# Fitting a nanobody to a P-II nitrogen regulator

The site on this P-II family nitrogen regulator from Nitrososphaerota poses a problem of mixed chemistry. Leucine, methionine and cysteine offer nonpolar surface, while arginines, an aspartate and a histidine lie nearby. A binder has to cover the former without stranding polar groups away from both water and partners.

Target sequence: MKRMEIIIPDRRLHDVSEILKDANTGGMSCYRIEGRGKVKAEAVSVGRGTMRYKPEFIPRTKVEVVVKDEQVEDLIKNLREKLGDNIGGKIFVTDVAMAVDLTTGNREESAI

Starting nanobody: QVQLQESGGGLEQPGGSLRLSCATSGVSSGIFSIGWYRQAPGKQRELVATFFSDGYTDYADFVEGRFTISRDNAKNTVYLQMNGLRPEDTAVYYCHAFVQGRRDGNAYEYWGQGTQVTVSS

Every statement about binding was inferred from computed structures, and nothing was measured. Residues are numbered sequentially along each chain, without an antibody numbering scheme.

In the starting model, the binder's Phe32 in CDR1 lay against target Leu13, Cys30, Tyr31, Arg32 and Thr61. Its Phe98 in CDR3 covered target Leu13, His14, Ser17 and Met28, while CDR2 faced target Asp10, Arg32 and Pro59. Each step was compared with the working design, the best so far. Substitutions always refer to the binder.

## Step 1: Phe32Lys and Tyr56Thr

With Phe32Lys and Tyr56Thr, computed binding went down sharply. No reliable pose emerged. Lysine put a charge where a ring had covered target Leu13 and Cys30, a plausible cause, although the removal of Tyr56 from target Arg32 and Pro59 may have contributed.

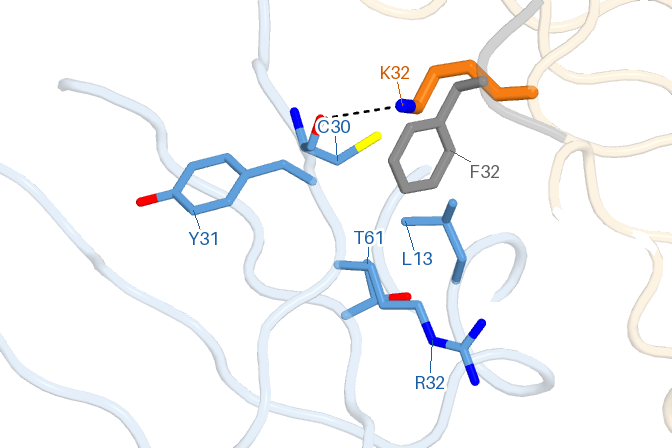
Phe32Lys, with the old side chain gray, the new one orange, and target Leu13, Cys30, Tyr31, Arg32 and Thr61 blue. Here and below, any dashes link polar atoms that lie close in one sampled model; the text goes by what most predictions agree on, which may be fewer bonds.

## Step 2: Phe32Tyr and Asn106Asp

Predicted binding was weaker after Phe32Tyr and Asn106Asp. Tyrosine kept the ring's contacts and added hydrogen bonds to target Thr61 and the Arg32 backbone. In CDR3, Asp106 still touched target Gly27 and Met28. These contacts do not explain the decline, though shedding water from a hydroxyl or carboxylate can cost more than new bonds repay.

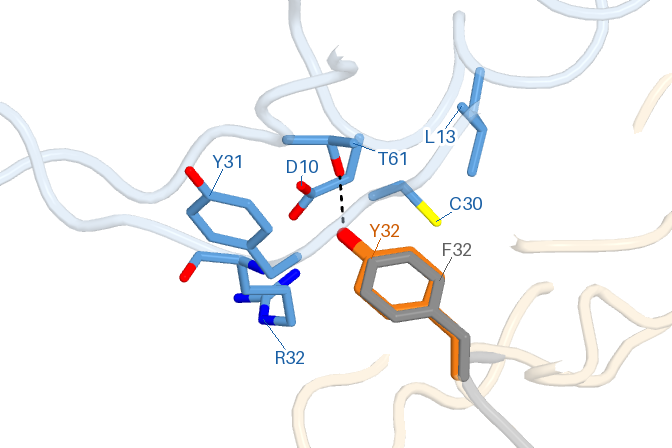
Phe32Tyr among target Leu13, Cys30, Tyr31, Arg32 and Thr61.

## Step 3: Ser53Tyr and Tyr56Gln

The CDR2 substitutions Ser53Tyr and Tyr56Gln left computed binding essentially unchanged. Tyr53 reached target Arg32, where serine had made no lasting contact, while Gln56 stayed against that arginine but lost Pro59. Gain and loss may have cancelled, and the pair was not kept.

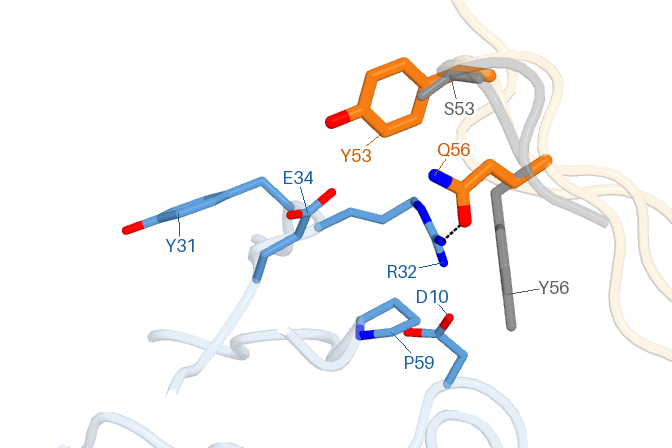
Ser53Tyr and Tyr56Gln near target Asp10, Arg32 and Pro59.

## Step 4: Tyr59Val

Tyr59Val made predicted binding stronger and entered the working design. Neither side chain at this CDR2 position touched the target consistently, so any effect was presumably indirect.

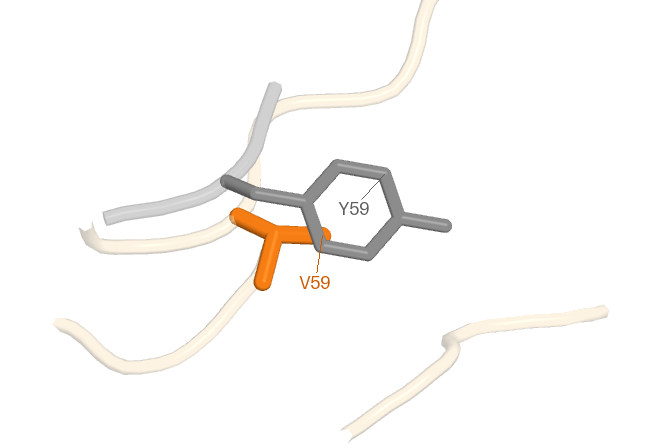
Tyr59Val, with no target residue close enough to draw.

## Step 5: Asp54Ser and Asn106Thr

Combining Asp54Ser with Asn106Thr sent computed binding far down. In CDR2, Asp54 had formed a salt bridge with target Arg32, which neutral serine only grazed. Thr106 kept target Gly27 but lost Met28 and the hydrogen bond that Asn106 had made to Ser29. Either loss could have mattered.

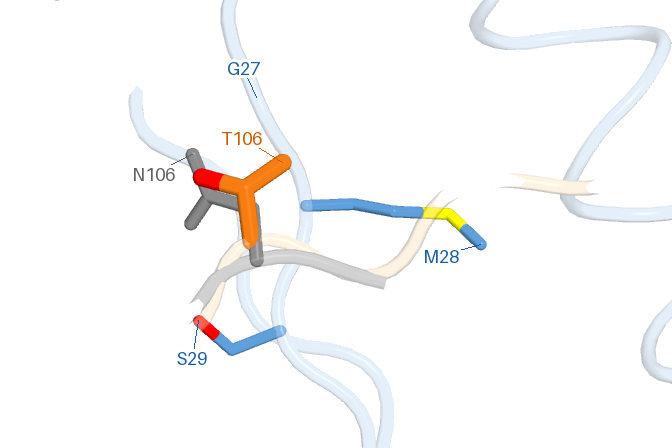
Asn106Thr beside target Gly27, Met28 and Ser29.

## Step 6: Ser33Arg and Phe52Thr

Computed binding went up with Ser33Arg and Phe52Thr, and both were carried forward. In CDR1, Ser33 had lacked a steady partner. Arginine formed a salt bridge with target Asp10 and hydrogen bonds to its backbone and to Thr61, despite approaching the like charge of target Arg32. Thr52 in CDR2 kept the phenylalanine's contact with Asp10 but gave up Arg32.

The surroundings also shifted. The binder's Ile31 and Phe32 gained backbone hydrogen bonds to target Arg32, while Asp54 and Tyr56 let go of it. The smaller threonine may have made room for the incoming arginine, but neither substitution was tested alone.

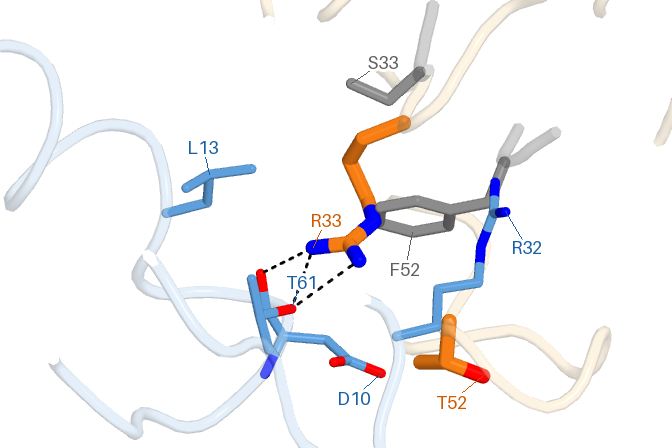
Ser33Arg and Phe52Thr with target Asp10, Leu13, Arg32 and Thr61.

## Step 7: Phe32Tyr and Arg33Asn

Phe32Tyr together with Arg33Asn weakened predicted binding. Tyrosine again made hydrogen bonds, but the short, neutral Asn33 only brushed target Asp10 and Leu13. The salt bridge disappeared, as did the bond from the binder's Ile31 to target Arg32. The new hydroxyl apparently did not compensate.

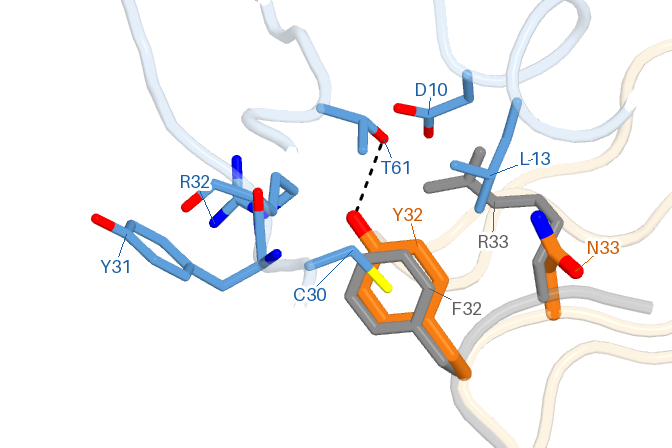
Phe32Tyr and Arg33Asn facing target Asp10, Leu13, Cys30, Tyr31, Arg32 and Thr61.

## Step 8: Arg33His and Glu109Ser

A large drop in computed binding followed Arg33His and Glu109Ser. Histidine rested on target Asp10 and Leu13 without arginine's polar bonds. In CDR3, Glu109 had hydrogen-bonded to target His14 and Ser17, and the shorter serine held neither. Losing polar anchors in separate loops probably compounded the damage.

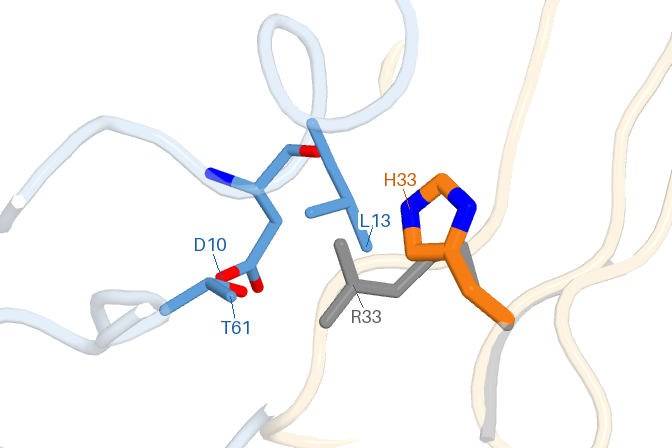
Arg33His near target Asp10, Leu13 and Thr61.

## Step 9: Phe98Asn and Asn106Thr

Predicted binding was much weaker with Phe98Asn and Asn106Thr. The complex could not be modelled with confidence. A small amide is likely a poor replacement for a ring covering target Leu13 and Met28, but Asn106Thr had also featured in step 5 and may share the blame.

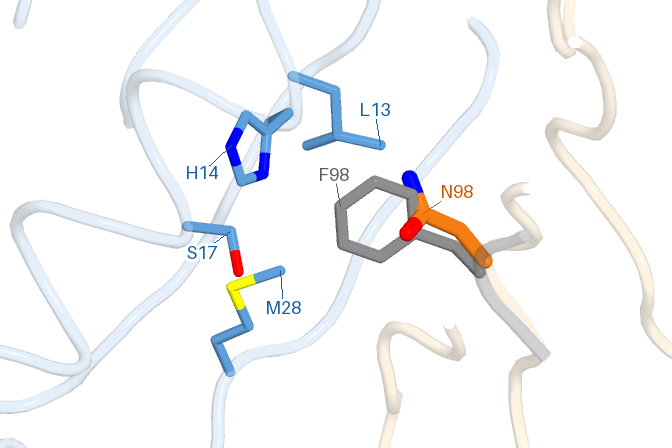
Phe98Asn, with the variant laid onto the earlier design's pose, by target Leu13, His14, Ser17 and Met28.

## Step 10: Ser53Leu and Phe98Glu

Ser53Leu and Phe98Glu lowered computed binding steeply, leaving no trustworthy pose. By now Ser53 hydrogen-bonded to target Asp10, and leucine has no hydroxyl to offer. Glutamate would also bring a charge to the partly nonpolar patch beneath the binder's Phe98.

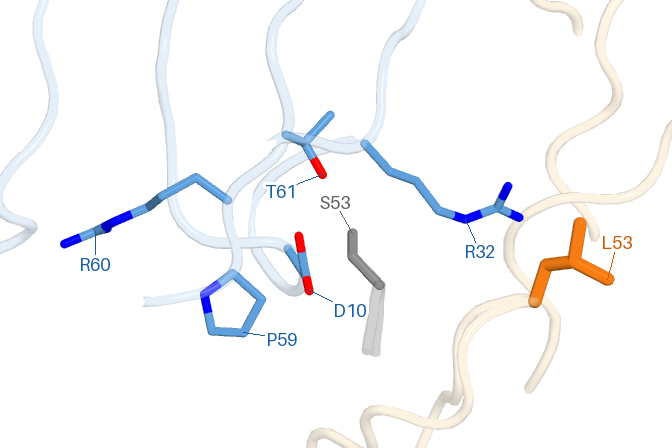
Ser53Leu, with the variant laid onto the earlier design's pose, near target Asp10, Arg32, Pro59 and Thr61.

## Step 11: Arg33Leu and Val99Ile

After Arg33Leu and Val99Ile, computed binding went down. Leucine touched target Asp10 and Leu13 but could not pair with the carboxylate, and the binder's Ser53 also lost its bonds to Asp10. Asp54 regained its salt bridge to target Arg32 without rescuing the design. Position 99 in CDR3 had no steady contact before or after, making arginine's removal the likelier cause.

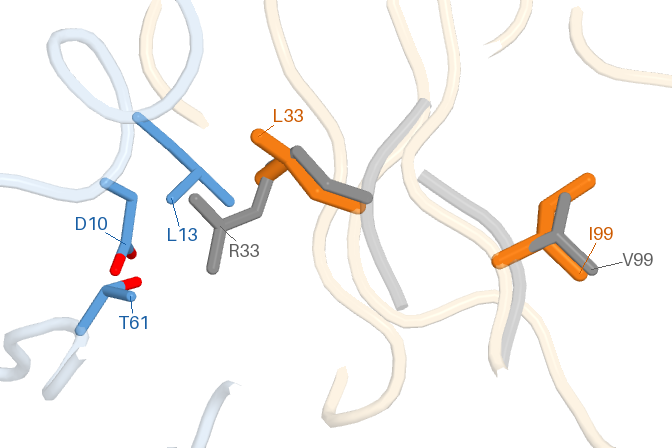
Arg33Leu and Val99Ile, shown with target Asp10, Leu13 and Thr61.

## Step 12: Ser53Ile and Phe98His

The pair Ser53Ile and Phe98His gave far weaker predicted binding. The binder's placement was uncertain. Histidine is aromatic but smaller and more polar than phenylalanine, so a ring alone may not satisfy target Leu13 and Met28. Isoleucine, however, also removed the hydroxyl next to target Asp10.

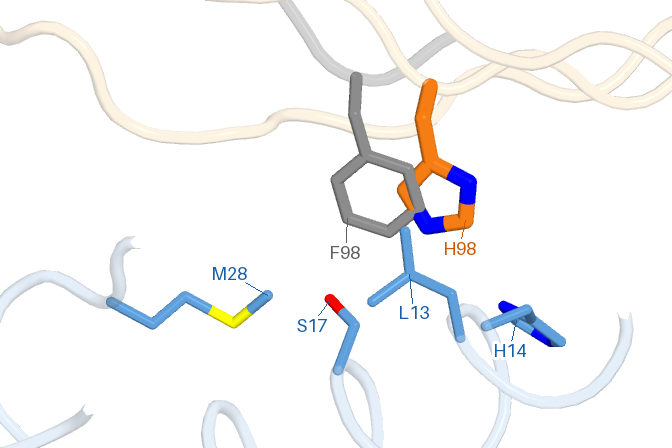
Phe98His against target Leu13, His14, Ser17 and Met28.

## Step 13: Ser28Thr

Computed binding held level with Ser28Thr, which was not adopted. This CDR1 position made no persistent target contact in either form, so the extra methyl group probably had little to act on.

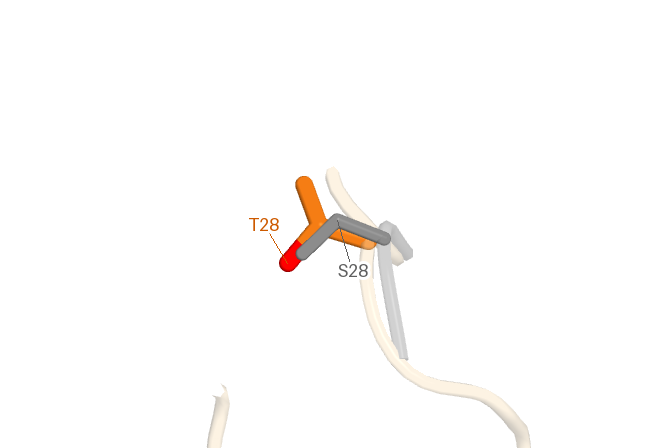
Ser28Thr, with no target residue near enough to show.

## Step 14: Phe32Leu and Arg33Asp

Phe32Leu and Arg33Asp brought computed binding down heavily. No convincing complex was obtained. Leucine lacks the broad face that had spanned target Leu13 and Cys30, and aspartate would turn the attraction to target Asp10 into repulsion. Their shares cannot be separated.

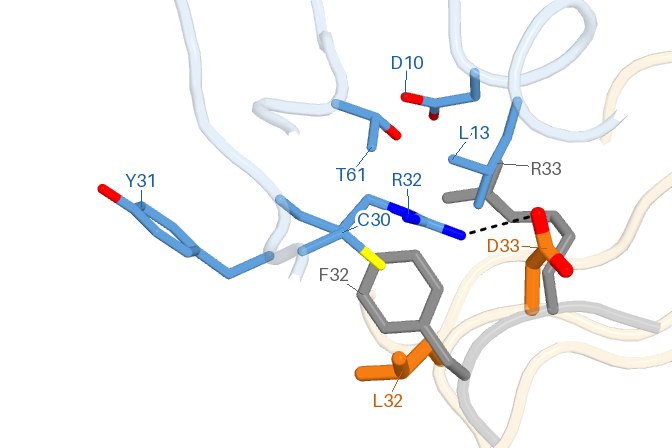
Phe32Leu and Arg33Asp with target Asp10, Leu13, Cys30, Tyr31, Arg32 and Thr61.

## Step 15: Tyr56Asn and His96Asn

Predicted binding grew stronger with Tyr56Asn and His96Asn, and both joined the working design. Tyr56 was already out of steady contact, and His96 in CDR3 had only skimmed target His14. Neither asparagine found a lasting partner, so the contacts leave this gain unexplained.

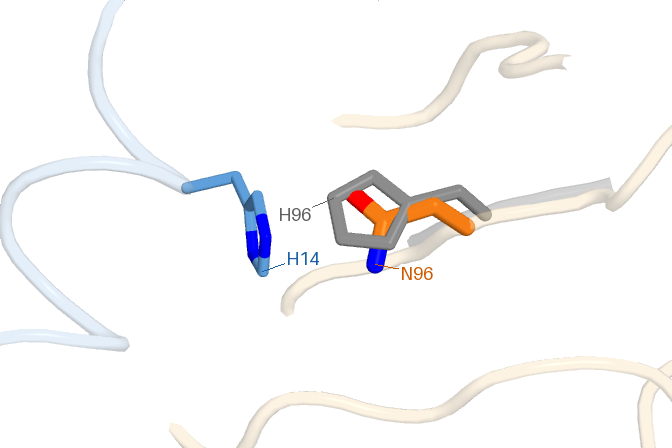
His96Asn near target His14.

## Step 16: Thr52Ser

Thr52Ser on its own made predicted binding weaker. Threonine had rested on target Asp10, whereas serine hydrogen-bonded to target Arg32, and the Asp54 salt bridge returned. Meanwhile the binder's Ile31 and Phe32 lost their backbone bonds to target Arg32, and Ser53 lost its backbone bond to Asp10. Threonine's methyl group may have helped hold that arrangement in place.

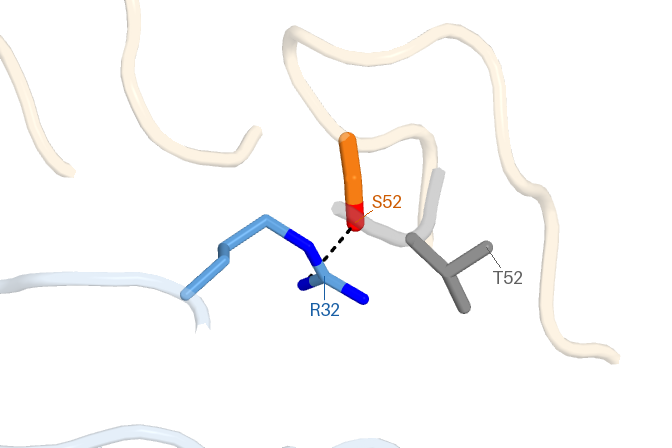
Thr52Ser beside target Arg32, with the old binder laid onto the new pose.

## The resulting design

The best design came from step 15 and carried Ser33Arg, Phe52Thr, Tyr56Asn, Tyr59Val and His96Asn. Its modelled interface was confident, and its predicted binding was far stronger than at the start.

Final nanobody: QVQLQESGGGLEQPGGSLRLSCATSGVSSGIFRIGWYRQAPGKQRELVATFTSDGNTDVADFVEGRFTISRDNAKNTVYLQMNGLRPEDTAVYYCNAFVQGRRDGNAYEYWGQGTQVTVSS

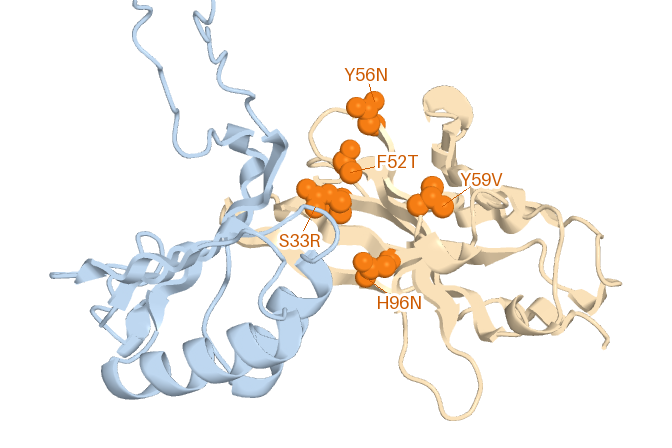
The final complex, with the target pale blue, the binder pale orange and side chains that differ from the start as orange spheres.

## What this target wants

The predictions favor phenylalanine at binder positions 32 and 98, covering target Leu13, Cys30 and Met28. They also favor a long, positive side chain at 33 to pair with target Asp10, supported by threonine at 52 and a small hydrogen-bonding residue at 53. In CDR3, the favored design kept Glu109 bonded to target His14 and Ser17, Asn106 against Gly27 and Met28, and Ala107 paired backbone to backbone with Met28. Framework Tyr37 and Trp111 lay against target His14, while Leu47 and the salt-bridging Asp58 met target Arg11.

The models argue against polar or smaller replacements for either phenylalanine, against neutral or acidic replacements for Arg33, and against shortening Thr52 or Glu109. Of these, only the Thr52 change was tested in isolation. They also caution against chasing a single bond: restoring the Asp54 salt bridge did not improve predicted binding when backbone hydrogen bonds to the target were lost along the way.